A tyrosine on a loop marked the binding site of this YdhG-like domain-containing protein from Dysgonomonas. Beside it lay strands bearing methionines and aromatic residues, and a second loop carrying two arginines.

Target sequence: MELRPIDSYFLQHNDHINVCLQFLRQHILNLDENISESWKYEMPFFVYKKQMCCYLWVHKKLNQPYIGIVEGALVNNPALIQEGRARMKILLINPYEDLPMETINDILQQMLAIYKK

Starting minibinder, 63 residues: MKFRKFSEKEKEELLEAAEELYEAGVTAGENYEVAEILVDLESQFGDDPEVKKILKKYSKKRQ

Every structure and outcome here reflects a computed prediction of the interface, not a laboratory measurement.

The starting design, the first baseline, engaged mainly through helix 2. Its Val39 rested on target Phe45, Met52 and Met88, while Glu36 hydrogen-bonded to the backbone of target Ala86, Arg87 and Met88. Binder Asp40 and Glu42 formed salt bridges with target Arg87 and Lys40, respectively, and binder Leu38 and Leu55 leaned on the loop tyrosine, Tyr41. All mutations were in the binder.

Phe3→Arg, Ala28→Arg and Ser43→Pro together probably impaired binding, according to the prediction. Loop residue 3 traded packing against target Gln51, Glu71 and Tyr115 for a salt bridge to Glu71, and Arg28 found no lasting partner. Binder Leu55 also left target Tyr41, perhaps because the proline distorted helix 2.

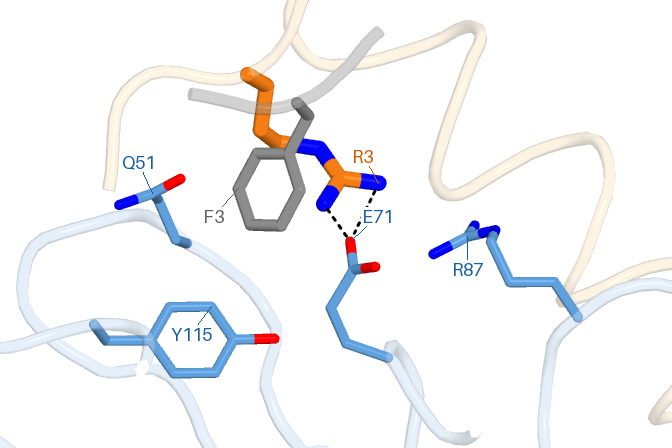
Phe3→Arg near target Gln51, Glu71, Arg87 and Tyr115, with the old side chain gray, the new one orange and target residues blue. These views use one predicted model apiece and draw its polar contacts as dashes; the discussion ignores those that don't recur across predictions.

Against the target, Gly29→Val with Glu36→Trp made for a far worse predicted binder. It could not be placed reliably. The loop glycine had hydrogen-bonded through its backbone to target Trp57, and tryptophan lacks the carboxylate with which Glu36 held the arginine loop, so either change could have been responsible.

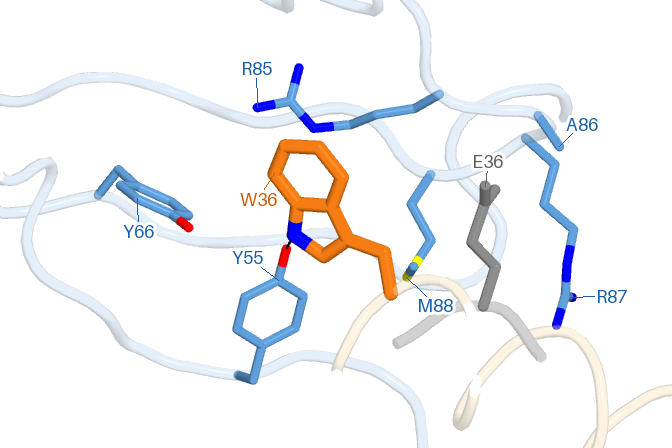
Glu36→Trp beside target Arg85, Ala86, Arg87 and Met88.

The Val39→Phe and Glu42→Gln variant showed much poorer modelled binding. Its position was uncertain. Phenylalanine may have been too large for the hydrophobic patch under Val39, while neutral glutamine could not keep the salt bridge to target Lys40.

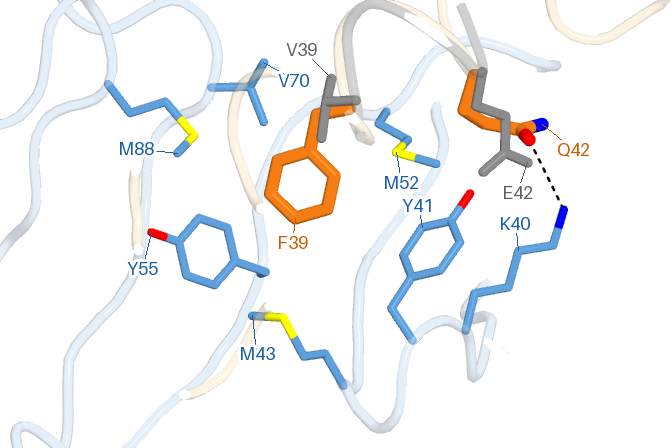
Val39→Phe and Glu42→Gln among target Lys40, Tyr41, Met52 and Met88.

With Glu36→Lys and Leu38→Lys, the binder was predicted to underperform the baseline badly. No dependable arrangement emerged. A lysine side chain cannot accept hydrogen bonds from backbone amides as glutamate can, and a charge at 38 plausibly suited the ring of target Tyr41 less than leucine had.

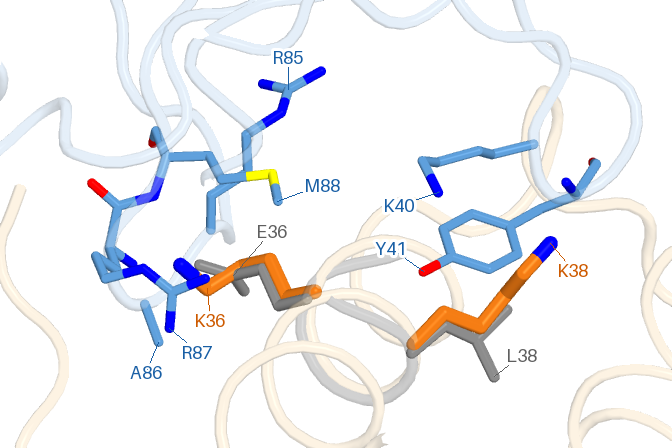
Glu36→Lys and Leu38→Lys, laid onto the earlier pose, near target Tyr41 and Arg85 through Met88.

For Tyr32→Glu, Glu42→Phe and Tyr58→Met, the computed outcome was strongly negative for binding. The complex was unresolved. The mutations removed both a ring that had rested on target Gly84 and Arg85 and the carboxylate linking target Lys40 and Tyr41. Tyr58, in helix 3, had only grazed the target.

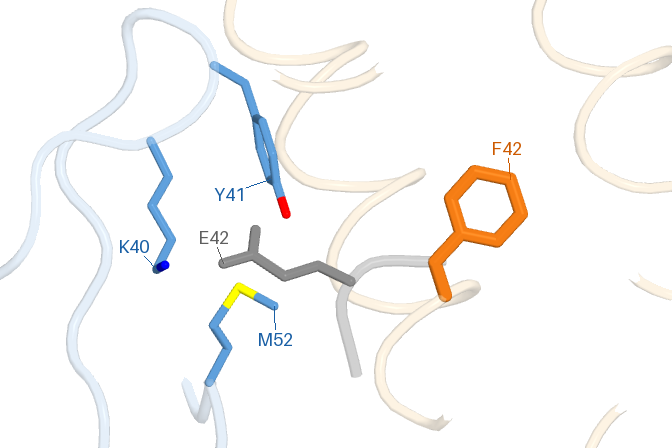
Glu42→Phe, laid onto the earlier pose, with target Lys40, Tyr41 and Met52.

Glu42→Tyr with Tyr58→Trp was expected to impair binding severely. Again there was no trustworthy placement. Tyrosine can hydrogen-bond but offers target Lys40 no negative charge, a likely cost, though the bulkier residue 58 may also have contributed.

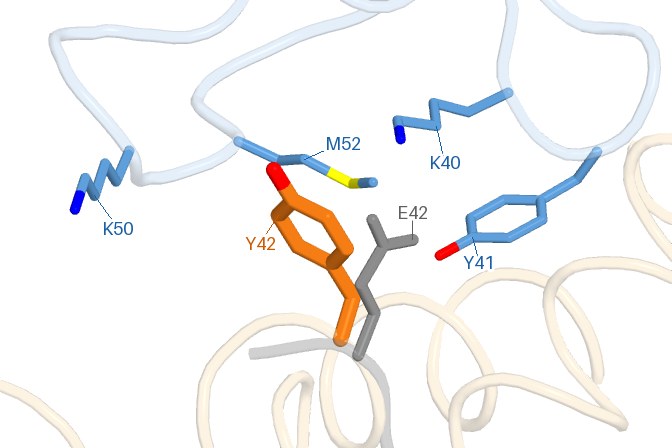
Glu42→Tyr beside target Lys40, Tyr41, Lys50 and Met52.

Tyr32→His with Leu38→Tyr made for a worse binder in the prediction. His32 stayed against target Arg85 but lost Gly84, and Tyr38 met target Tyr41 without the former backbone hydrogen bond. Binder Gly29 also lost its bond to target Trp57. New contacts, including one from binder Ser43 to target Arg87, apparently did not compensate.

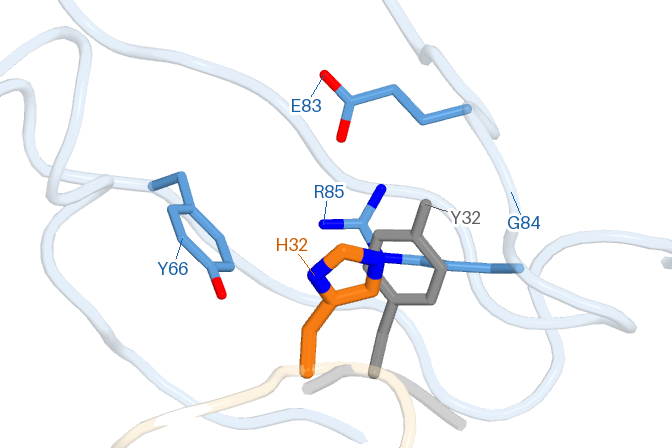
Tyr32→His near target Tyr66, Glu83, Gly84 and Arg85.

The Glu30→Asn and Tyr32→Pro variant showed better predicted binding and became the baseline. Contacts did not explain the gain: loop residue 30 gave up a faint touch on target Lys60, and Pro32 kept only the packing against target Arg85. Proline often suits the beginning of a helix and may have steadied helix 2, but neither mutation was tested alone.

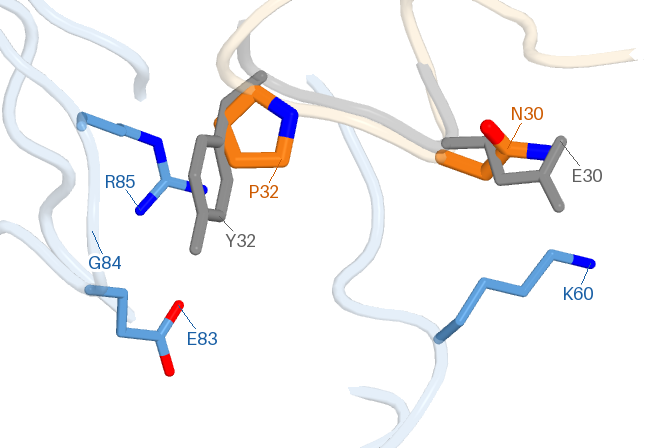
Tyr32→Pro and Glu30→Asn with target Lys60, Gly84 and Arg85.

Carrying Glu36→Trp, Asp40→Glu and Lys61→Arg, the modelled binder underperformed the new baseline. It shifted on the target, with Trp36 lying against target Met52, Val70, Arg87 and Met88 in place of the glutamate's hydrogen bonds. The salt bridge from position 40 disappeared, as did backbone bonds to target Trp57 and Tyr41. Added hydrophobic contact seemed a poor exchange for these polar anchors.

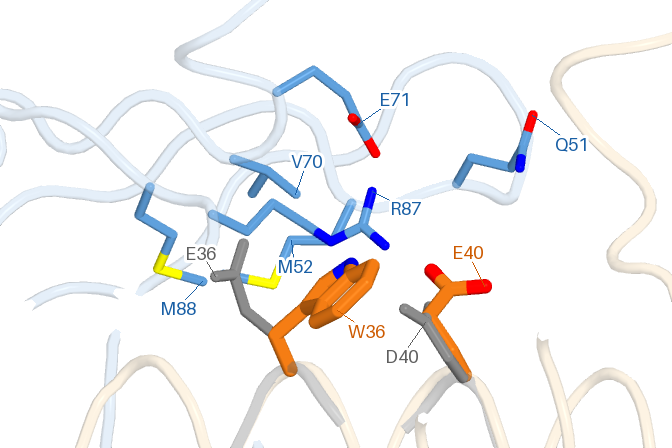
Glu36→Trp and Asp40→Glu, with the old binder laid onto the new pose, near target Met52, Val70, Arg87 and Met88.

Computed against the baseline, Glu36→Trp with Tyr58→Thr was strongly negative for binding. The binder had no well-defined position. Tryptophan at 36 had now fared poorly with different companions, pointing toward the loss of the glutamate's hold on the target backbone.

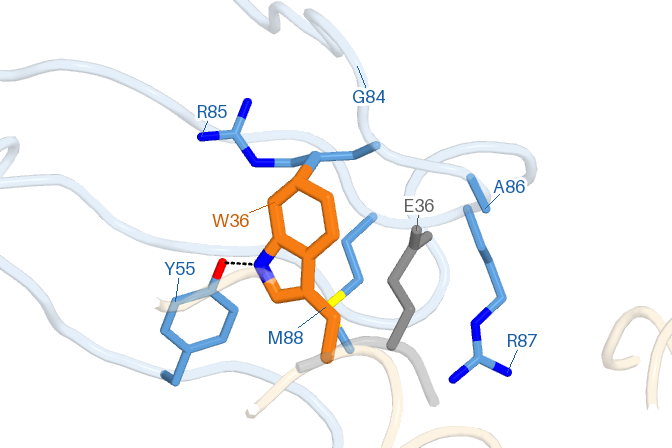
Glu36→Trp with target Tyr55 and Gly84 through Met88.

Glu36→Asp with Glu42→Arg was predicted to impair binding greatly. No reliable complex resulted. Aspartate kept the charge but may have fallen short of the arginine loop, while Arg42 brought a positive charge to the position that had paired with target Lys40.

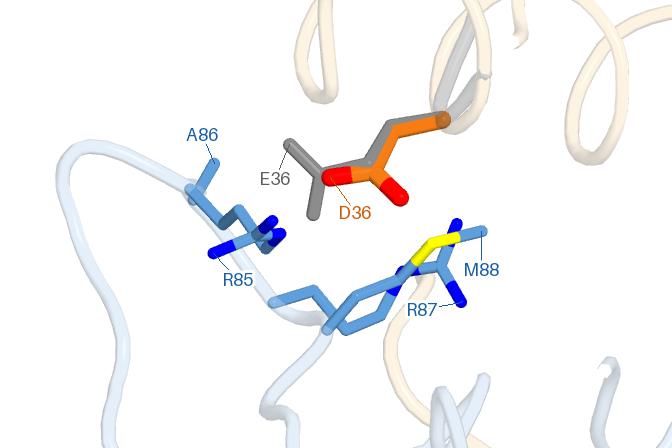
Glu36→Asp, laid onto the earlier pose, beside target Arg85 through Met88.

Leu38→Asn with Tyr58→Lys made for a far worse modelled binder. Its placement was doubtful. Leu38 had lain against target Tyr41 and Tyr58 had brushed it, so polar replacements may have stripped that ring of nonpolar cover or loosened the binder's own core.

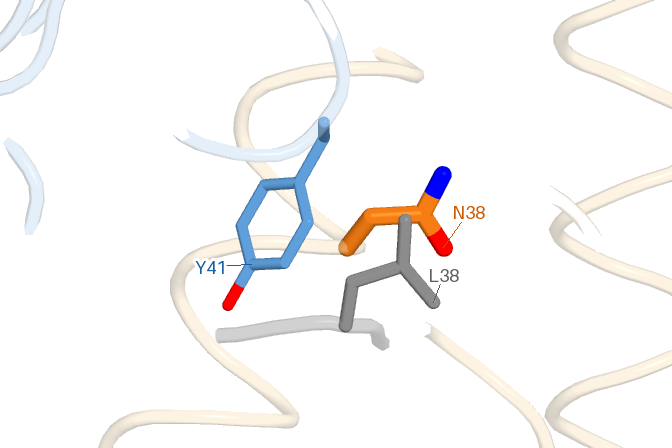
Leu38→Asn, laid onto the earlier pose, next to target Tyr41.

The Lys2→Pro, Ala35→Leu and Lys61→Phe variant showed far better predicted binding, and all three mutations were carried forward. On helix 2, Ala35 had scarcely reached target Met88, whereas leucine nestled among Tyr41, Met43, Phe45, Tyr55 and Met88. Filling this hydrophobic hollow was the likeliest explanation, although it was not isolated. Loop residues Pro2 and Phe61 made only glancing contact.

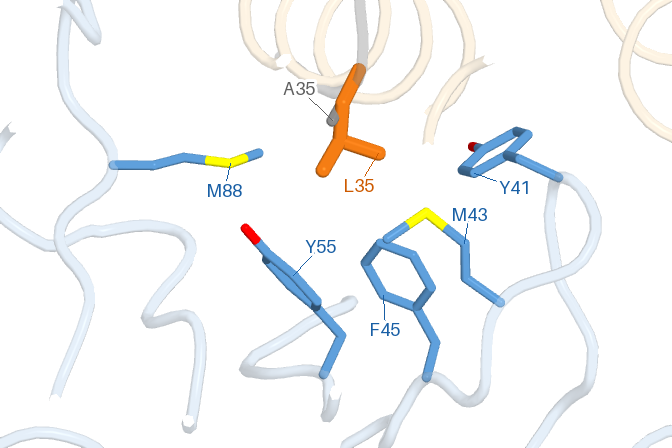
Ala35→Leu among target Tyr41, Met43, Phe45, Tyr55 and Met88.

With Gly29→Tyr, Ser43→Phe and Phe61→Tyr, the binder was computed to fall far below this baseline. Tyr29 lay against target Glu42, Met43 and Trp57 but lost the backbone bond to Trp57, while Phe43 reached target Gln51. Glycine may have allowed a loop shape that mattered more than the extra packing.

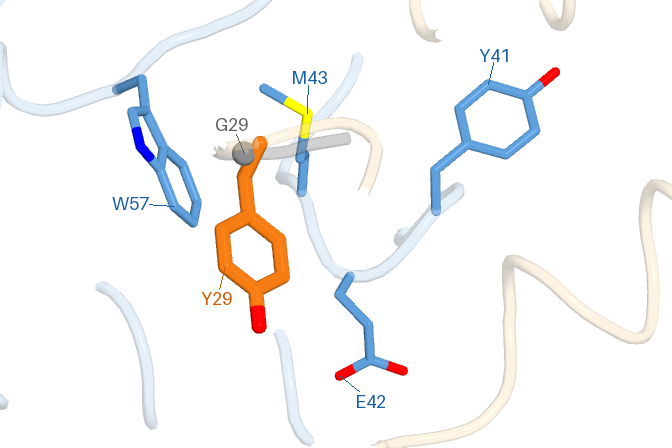
Gly29→Tyr near target Tyr41, Glu42, Met43 and Trp57.

For Phe3→Met with Glu42→Leu, the computed outcome was strongly negative for binding. The binding geometry was uncertain. Phe3 only skimmed target Glu71 in the baseline, so suspicion fell on the leucine, which could form neither the salt bridge to target Lys40 nor the hydrogen bond to Tyr41.

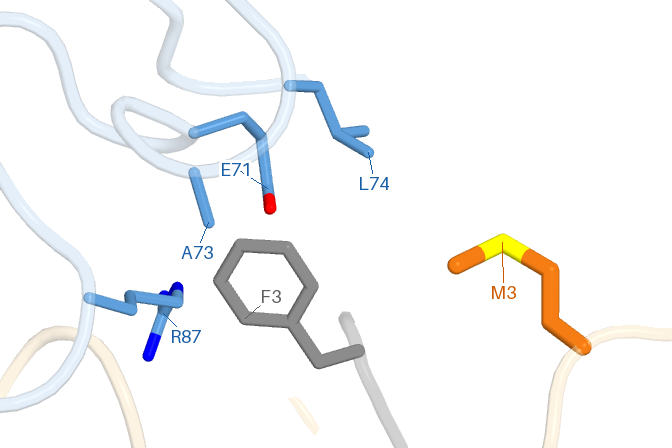
Phe3→Met, laid onto the earlier pose, near target Glu71, Ala73, Leu74 and Arg87.

Asp40→Tyr with Glu42→Ile was expected to impair binding sharply. No convincing fit was found. Helix 2 had lost the acids that paired with target Arg87 and Lys40, which probably helped orient it over the hydrophobic patch.

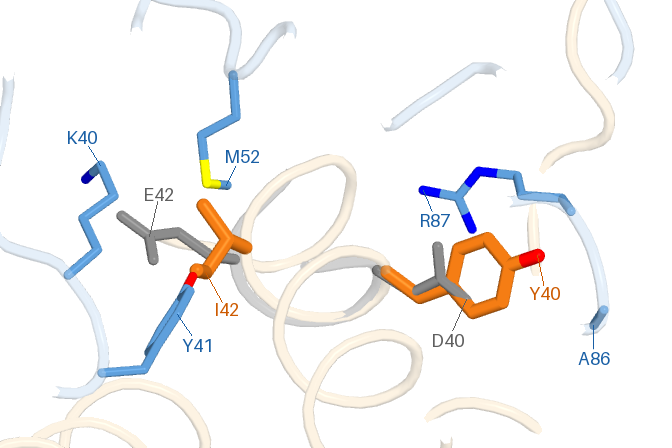
Glu42→Ile and Asp40→Tyr, laid onto the earlier pose, with target Lys40, Tyr41, Met52 and Arg87.

Phe3→Tyr with Phe61→Tyr made for an essentially unchanged binder in the prediction, and the baseline stayed. Residue 3 lost its faint contact with target Glu71, and residue 61 still grazed target Glu42. The added hydroxyls apparently had little to engage at these margins.

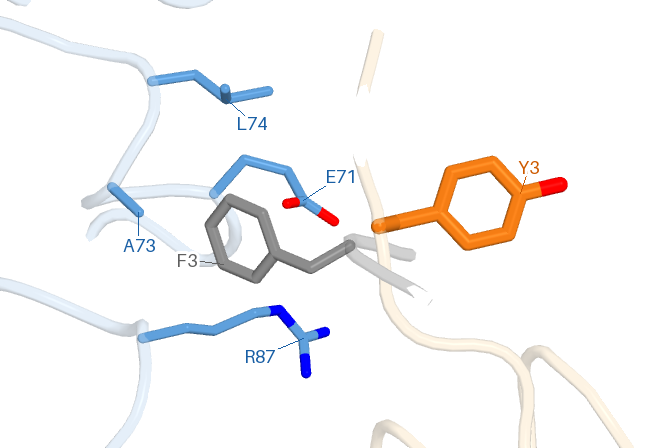
Phe3→Tyr near target Glu71, Ala73, Leu74 and Arg87.

The Gly46→Pro and Phe61→Leu variant showed about the same modelled binding and was not kept. Loop position 46 remained off the interface, and Leu61 brushed target Glu42 as phenylalanine had. Contacts gained elsewhere, with target Gln51, Ile114 and Tyr41, brought no evident benefit.

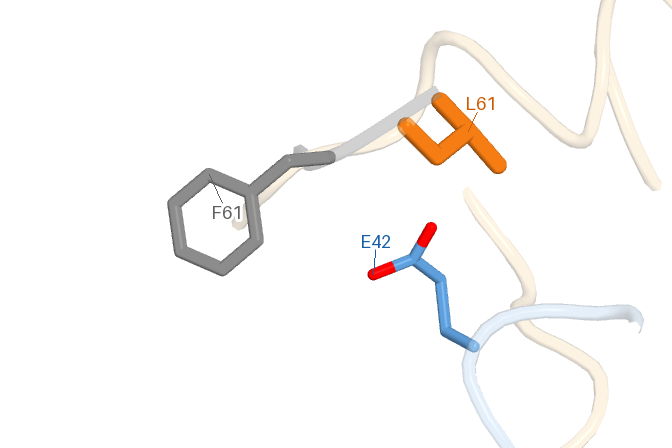
Phe61→Leu beside target Glu42.

With Gln44→Asn and Lys56→Glu, the binder was predicted to outperform the baseline, and both mutations were kept. Neither position, in helices 2 and 3 respectively, held a steady target contact before or after. Binder Phe3 gained packing against target Ile114, but the previous variant had gained that too, so the contacts left the improvement unexplained.

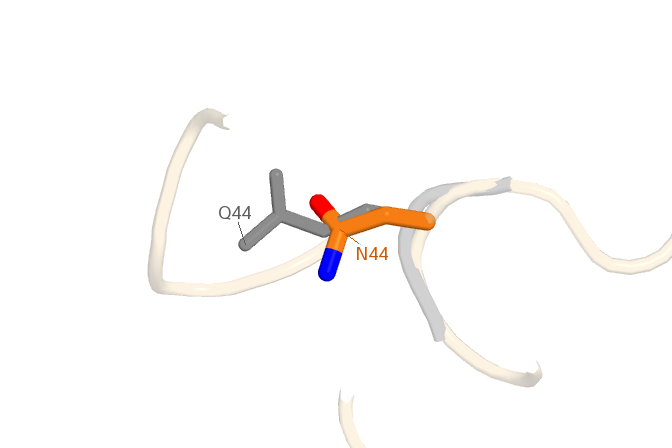
Gln44→Asn, with no target residue close enough to be drawn.

This last variant was the best overall, with a confidently modelled interface and far better predicted binding than the start. It carried Lys2→Pro, Glu30→Asn, Tyr32→Pro, Ala35→Leu, Gln44→Asn, Lys56→Glu and Lys61→Phe.

Final sequence: MPFRKFSEKEKEELLEAAEELYEAGVTAGNNPEVLEILVDLESNFGDDPEVKKILEKYSKFRQ

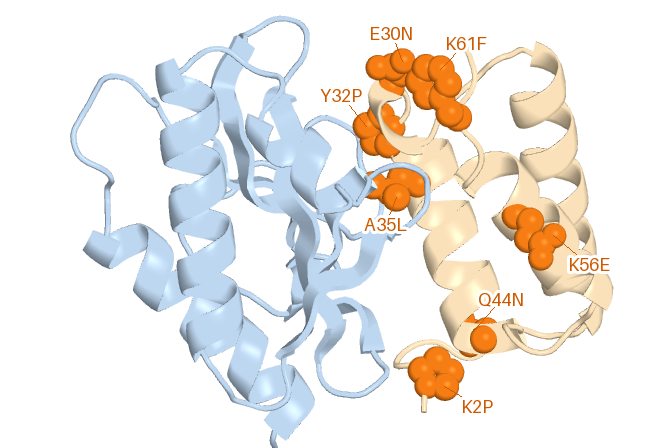
The final complex, with the target pale blue, the binder pale orange and side chains that differ from the start as orange spheres.

For this target, the predictions favored a helix with an aliphatic center and acidic anchors. The center consisted of leucine at binder position 35 in the hollow of methionines and aromatic rings, a compact valine at 39 beside it, and leucines at 38 and 55 against target Tyr41. The anchors were Glu36 for the backbone of target Ala86 through Met88, Asp40 for target Arg87, and Glu42 for target Lys40 and Tyr41. Around them, the favored binder kept Gly29 bonded to target Trp57 and Pro32 against target Arg85, while position 61 tolerated several side chains.

The predictions disfavored every variant that replaced binder Glu36, Glu42, Leu38 or Gly29, although each also carried other mutations. Above all, they argued against trading a hydrogen bond or salt bridge for a bulky hydrophobic group. Added size looked most useful where a small residue faced an unfilled nonpolar hollow and the polar anchors stayed intact.